The most distinctive residue at this site on McHr, a protein from Bacteroidota, is an arginine on one of its helices, offering both a positive charge and a long stem to lean against. The starting design is a 72-residue minibinder that meets the target with two helices.

Target sequence: MALFEWEPRYSVHIDEFDEHHQKLLALLRKLHQSMLDGQGKQVVGTILDDLKSYTQYHFGAEEEKMGKLGYPKVTEHKNQHKVLIDQLDELIKDYKADKREITTDTYRFLNNWLTKHIMSADKQYTAFFKDKGM

Starting design: QRKHIRFLKKMLKDAKREFIENAKEYAKEIKENKGSSPEKRAELIEEAADDLRNIALFMMSIMEAIYRRLQQ

All structures and binding outcomes here are computed, and none has been measured.

That arginine is the target's R108. Binder helix 2 lies across it and target L3, H32 and T104, while helix 1 reaches target M35, L36 and T104. Mutations always refer to the binder.

## Trial 1: positions 15 and 18

A15K with E18D: a far worse binder, by prediction. Binder A15 originally rests on target T104, and E18 lies against the like-charged target D105. The variant has no reliable bound structure, so there are no new contacts to read. Lysine may crowd a spot that fits alanine, but the pair cannot be separated.

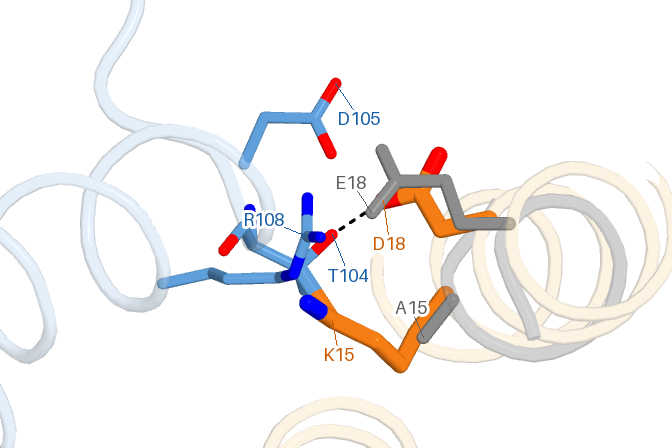
E18D and A15K near target T104, D105 and R108, with old side chains gray, new ones orange and target residues blue. Only one of the repeated predictions is pictured each time, with dashes for its possible hydrogen bonds; the description keeps to bonds found in a majority of the models.

## Trial 2: positions 7, 55 and 58

In silico, F7K, I55E and F58L together should raise affinity for the target. Binder E55 turns a nonpolar contact with target R108 into a salt bridge, while binder D51 loses its own bridge to that arginine. L58 keeps target L3 and T104 but gives up the phenylalanine's wider reach, and K7 only grazes target M35. Binder R53 also pairs with target E7. The new charge pairs may outweigh the lost packing. All three mutations are carried forward.

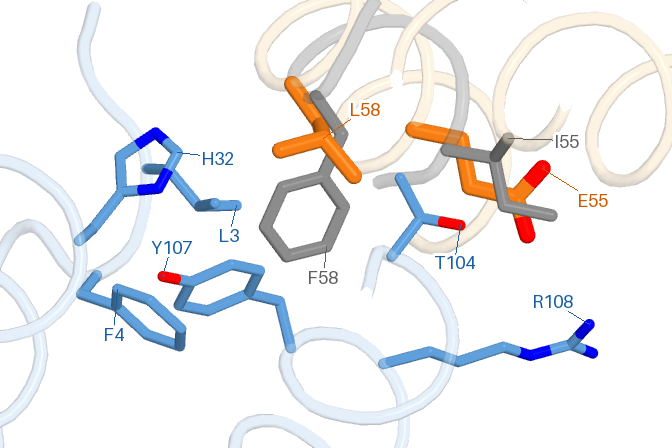
F58L and I55E with target L3, F4, H32, T104, Y107 and R108.

## Trial 3: positions 14 and 18

Predicted binding by the D14E/E18Q variant resembles that of the running best. Binder Q18 keeps the hydrogen bond to target T104 and replaces the charge conflict with target D105 by another hydrogen bond. E14, like the aspartate, hardly reaches the target. The tidier chemistry brings no evident gain, and neither mutation is kept.

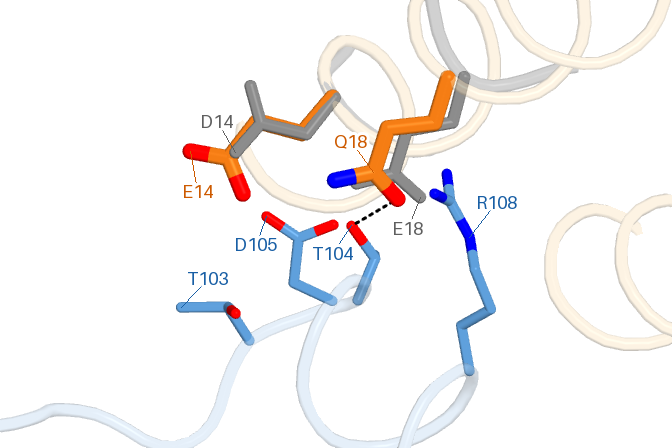
E18Q and D14E beside target T103, T104, D105 and R108.

## Trial 4: positions 50 and 58

D50E with L58E: a worse binder in the prediction, so both are dropped. Binder E50 preserves the salt bridge to target R9. E58 still contacts target L3 and T104 and hydrogen bonds to target H32, but binder S61 loses its bond to that histidine. A plausible cost is stripping water from a carboxylate in a spot that leucine fills comfortably.

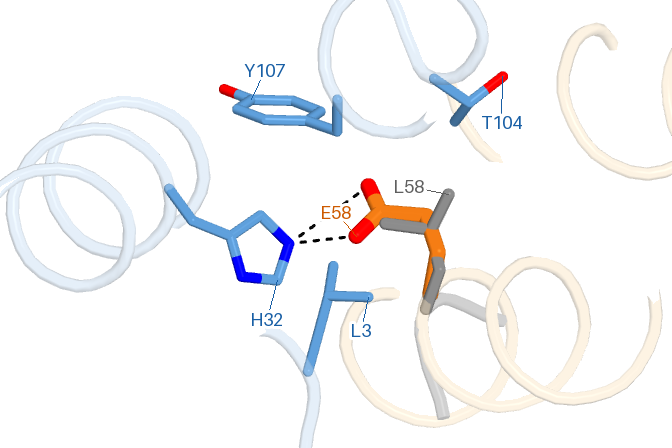
L58E among target L3, H32, T104 and Y107.

## Trial 5: positions 15 and 47

A15R and E47Q should lower affinity in silico, and are not kept. Binder R15 hydrogen bonds to target T104 and forms a salt bridge with D105, but it also brings positive charge near target R108, and binder E18 loses its bond to T104. Q47 gives up a faint contact with target K116. Both long, basic replacements for A15 have now appeared in losing pairs, which suggests a poor fit.

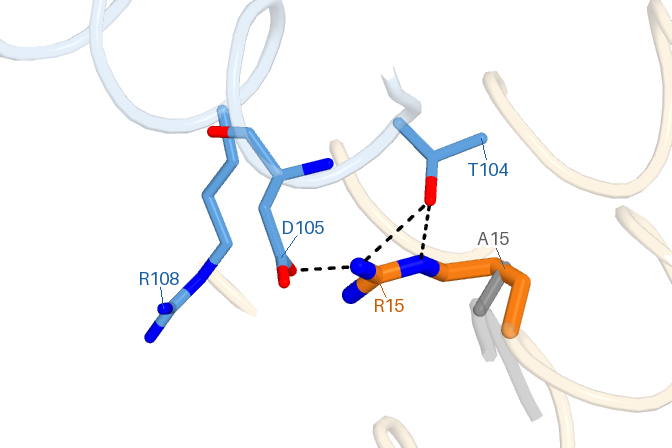
A15R near target T104, D105 and R108.

## Trial 6: positions 53 and 57

Modelled binding by the R53A/L57Q variant trails that of the running best, which stands. Alanine removes binder R53's salt bridge to target E7, along with its repulsion from R9. Q57 only brushes the target's N-terminus, where leucine packs against M1 and A2. The bridges from binder D50 to target R9 and binder E55 to target R108 also go, so the damage seems to spread along helix 2.

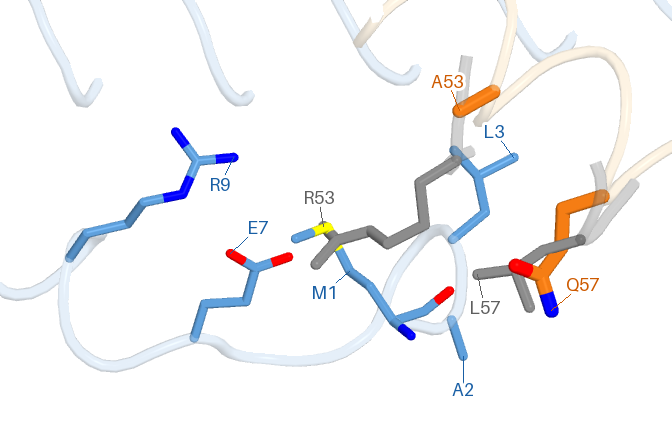
L57Q and R53A with target M1, A2, L3, E7 and R9.

## Trial 7: positions 18 and 54

E18Y with N54F: predicted to be a far better binder. Binder N54 touches only target L3, whereas F54 nestles among target L3, F4, Y107, R108 and N111. A phenyl ring suits that mix of greasy side chains and arginine stem. Y18 leaves target T104 and the like-charged D105 to lie against R108. The filled pocket looks like the main gain, although the mutations arrive together. Both join the running best.

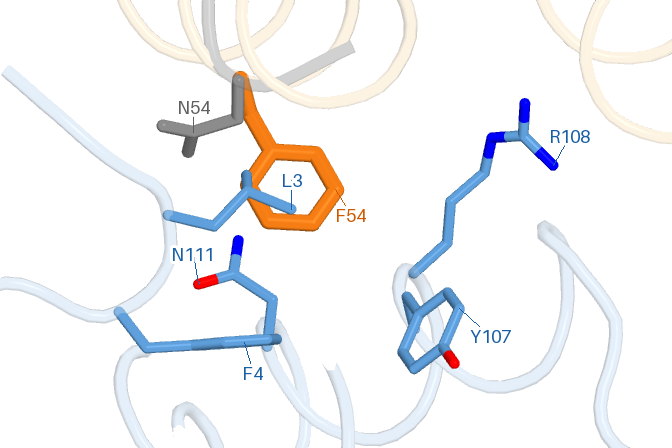
N54F surrounded by target L3, F4, Y107, R108 and N111.

## Trial 8: positions 8, 18 and 65

In silico, L8Y, Y18W and A65W should sharply lower affinity. Binder W18 still lies on target R108, and W65 adds a backbone hydrogen bond to its contact with target L36. However, Y8 loses leucine's packing on L36, and binder H4 loses its hydrogen bonds to the backbone of target L36 and G38. The larger rings probably pry this end of the interface apart. None is kept.

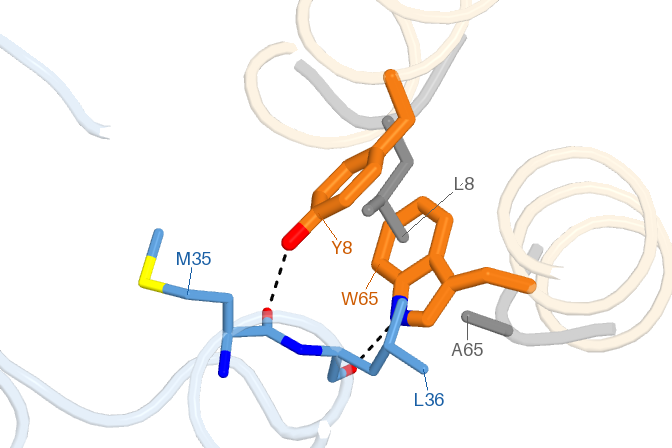
A65W and L8Y beside target M35 and L36.

## Trial 9: positions 18 and 55

Computed binding by the Y18R/E55Q variant is on a par with the running best, which stays. Binder R18 trades packing on target R108 for a salt bridge to D105, while sitting near R108's like charge. Q55 still leans on R108 but cannot form a salt bridge. Gains and losses may cancel, and neither Y18 nor the charge of E55 appears indispensable.

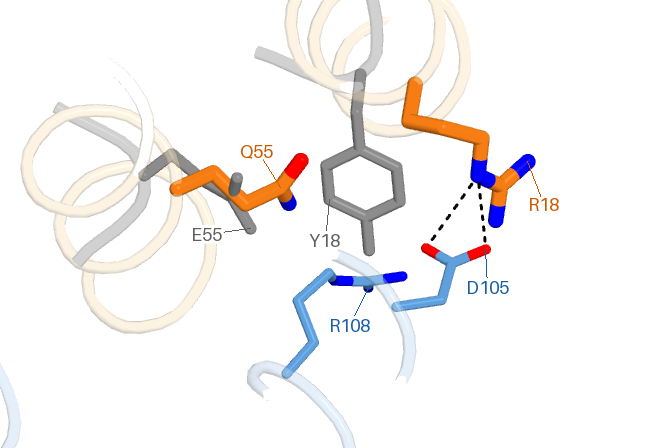
Y18R and E55Q with target D105 and R108.

## Trial 10: positions 54 and 57

F54Y with L57N: a far worse binder, according to the prediction, and both are discarded. Binder Y54 hydrogen bonds to the backbone of target Y107 and R108 but loses target F4. N57 keeps target M1 and loses L3. The hydroxyl may shift the ring out of its best position, while asparagine offers less nonpolar surface. Either could be responsible.

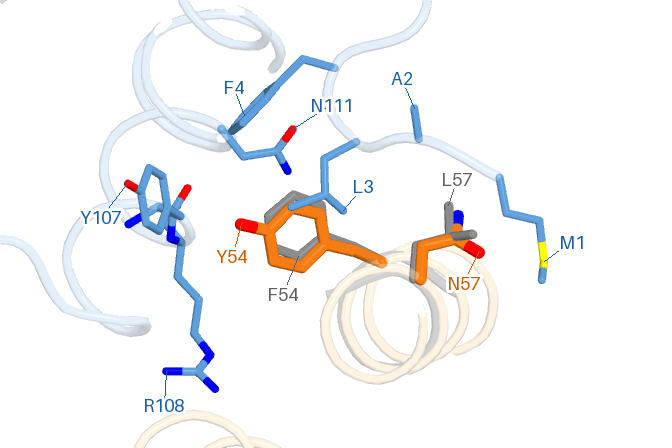
F54Y and L57N with target M1, A2, L3, F4, Y107, R108 and N111.

## Trial 11: positions 18, 55 and 58

Y18F, E55L and L58F should leave affinity about unchanged in silico, so the running best stays. Binder F18 moves from target R108 to T104 and D105, and L55 loses the salt bridge and most of the packing on R108. F58 extends leucine's contacts to target H32, M35 and Y107, perhaps compensating. Position 58 seems to accommodate either hydrophobic residue.

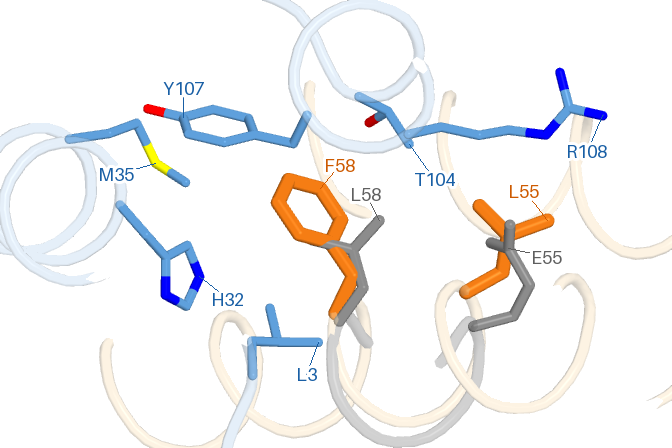
L58F and E55L among target L3, H32, M35, T104, Y107 and R108.

## Trial 12: positions 7 and 57

Predicted binding by the K7D/L57Y variant matches that of the running best, and neither mutation is adopted. Binder D7 loses only faint contacts with target M35 and I102. Y57 holds target M1 but not L3. N57 loses that same contact in trial 10, so this loss alone is unlikely to explain the large drop there.

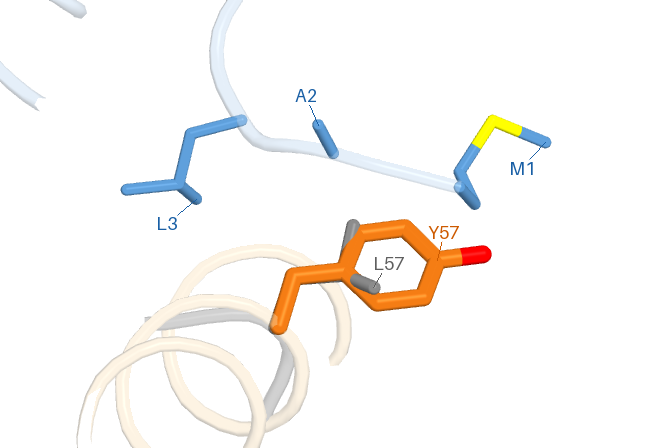
L57Y beside target M1, A2 and L3.

## Trial 13: positions 53 and 65

R53D with A65V: expected to be a worse binder, so neither is kept. Binder D53 makes no lasting contact, ending the arginine's repulsion from target R9, and V65 sits on target L36 as alanine does. The contacts do not explain the decline, though both new residues are poorer helix formers than those they replace.

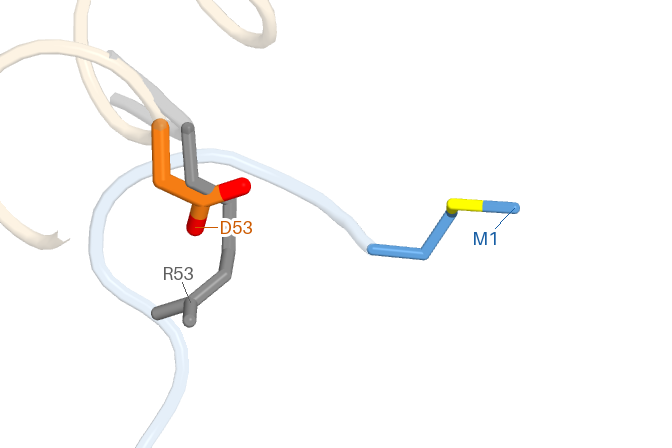
R53D with target M1.

## Trial 14: positions 11 and 69

In silico, M11D and R69L should raise affinity. Binder D11 rests on target T104 as methionine does, and binder K7 gains a hydrogen bond to the backbone of target I102. L69 gives up arginine's bond to the backbone of target D37 and just skims L36. The shorter residue at 11 may let helix 1 settle closer, but the contacts explain little. Both are carried forward.

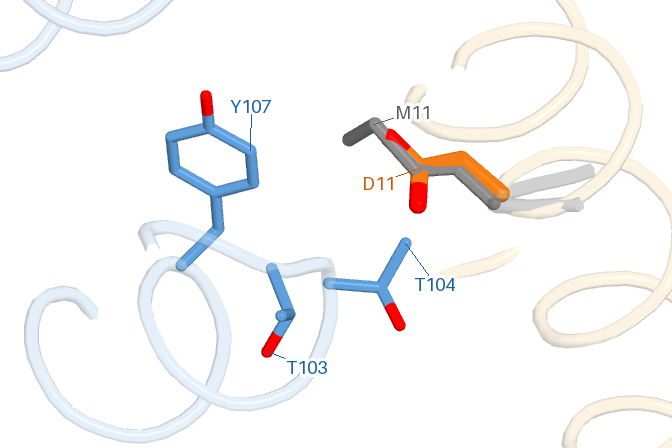
M11D near target T103, T104 and Y107.

## Trial 15: positions 10, 22 and 23

Modelled binding by the K10R/N22D/A23S variant is similar to that of the running best, which is retained. Binder D22, unlike the asparagine, engages target R108 through a salt bridge, while binder E55 stops packing on it. R10 comes just within reach of target E101, and position 23 stays off the interface. An additional acid may add little when R108 already has a partner.

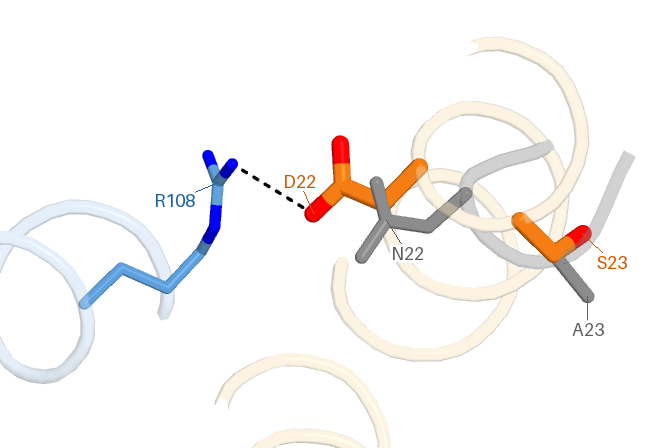
N22D and A23S with target R108.

## Trial 16: positions 43, 46 and 62

E43A, E46Q and I62L: a neutral change in the prediction, and not carried forward. Binder positions 43 and 46 have no consistent target contact before or after, and L62 grazes target L36 and T104 just as isoleucine does. These positions appear to tolerate modest changes.

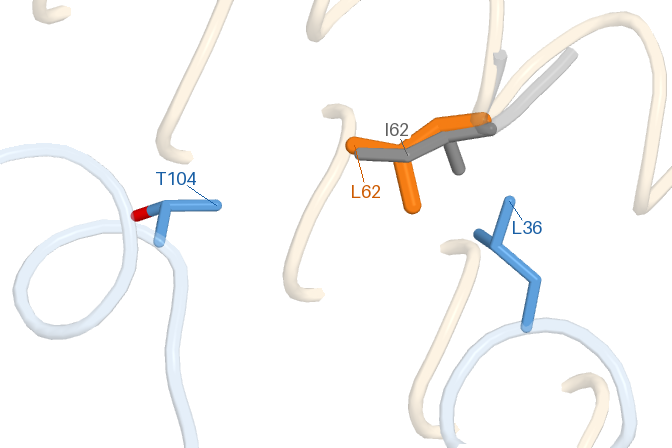
I62L near target L36 and T104.

## Trial 17: positions 50 and 58

In silico, D50G and L58K should lower affinity substantially. Binder G50 loses the salt bridge to target R9, and glycine tends to loosen a helix. K58 keeps leucine's contacts and bonds to the backbone of target T104, but places a positive charge near R108. Packing by binder L8, E55 and L57 also suffers. Both mutations are plausible culprits, and both are dropped.

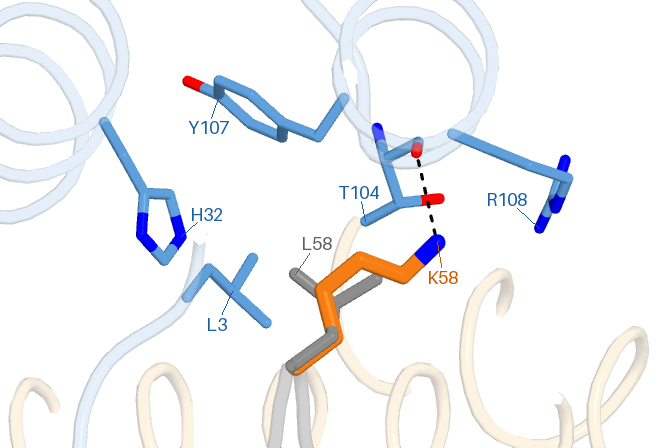
L58K among target L3, H32, T104, Y107 and R108.

## What this target wants

The best design overall comes from trial 14 and carries F7K, M11D, E18Y, N54F, I55E, F58L and R69L. It is predicted to bind far better than the start, with a confidently modelled interface.

Final design: QRKHIRKLKKDLKDAKRYFIENAKEYAKEIKENKGSSPEKRAELIEEAADDLRFEALLMMSIMEAIYRLLQQ

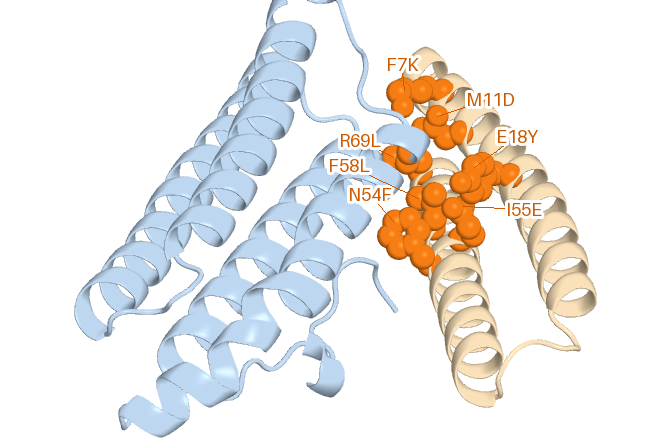
The final complex, with the target pale blue, the binder pale orange and side chains that differ from the start as orange spheres.

Since every trial combines mutations, preferences at single positions are inferences. The predictions favor a hydrophobic core on binder helix 2: phenylalanine at 54 in the pocket of target L3, F4, Y107, R108 and N111, leucine or phenylalanine at 58, and leucine or tyrosine at 57 against the target's N-terminus.

Around that core, they favor keeping binder D50 and R53 opposite target R9 and E7. Binder Y18 and E55 suit target R108, though both can be exchanged alongside other changes. At the other end, binder H4 bonds to the backbone of target L36 and G38, with L8 and a small A65 against L36. Binder D11 and L69 are favored as a pair.

The predictions argue against charge at binder position 58, long basic residues at 15, tyrosine at 54 combined with asparagine at 57, and bulky rings around target L36. Several losing variants gain hydrogen bonds, so a new polar contact is a poor reason to disturb a snug fit here.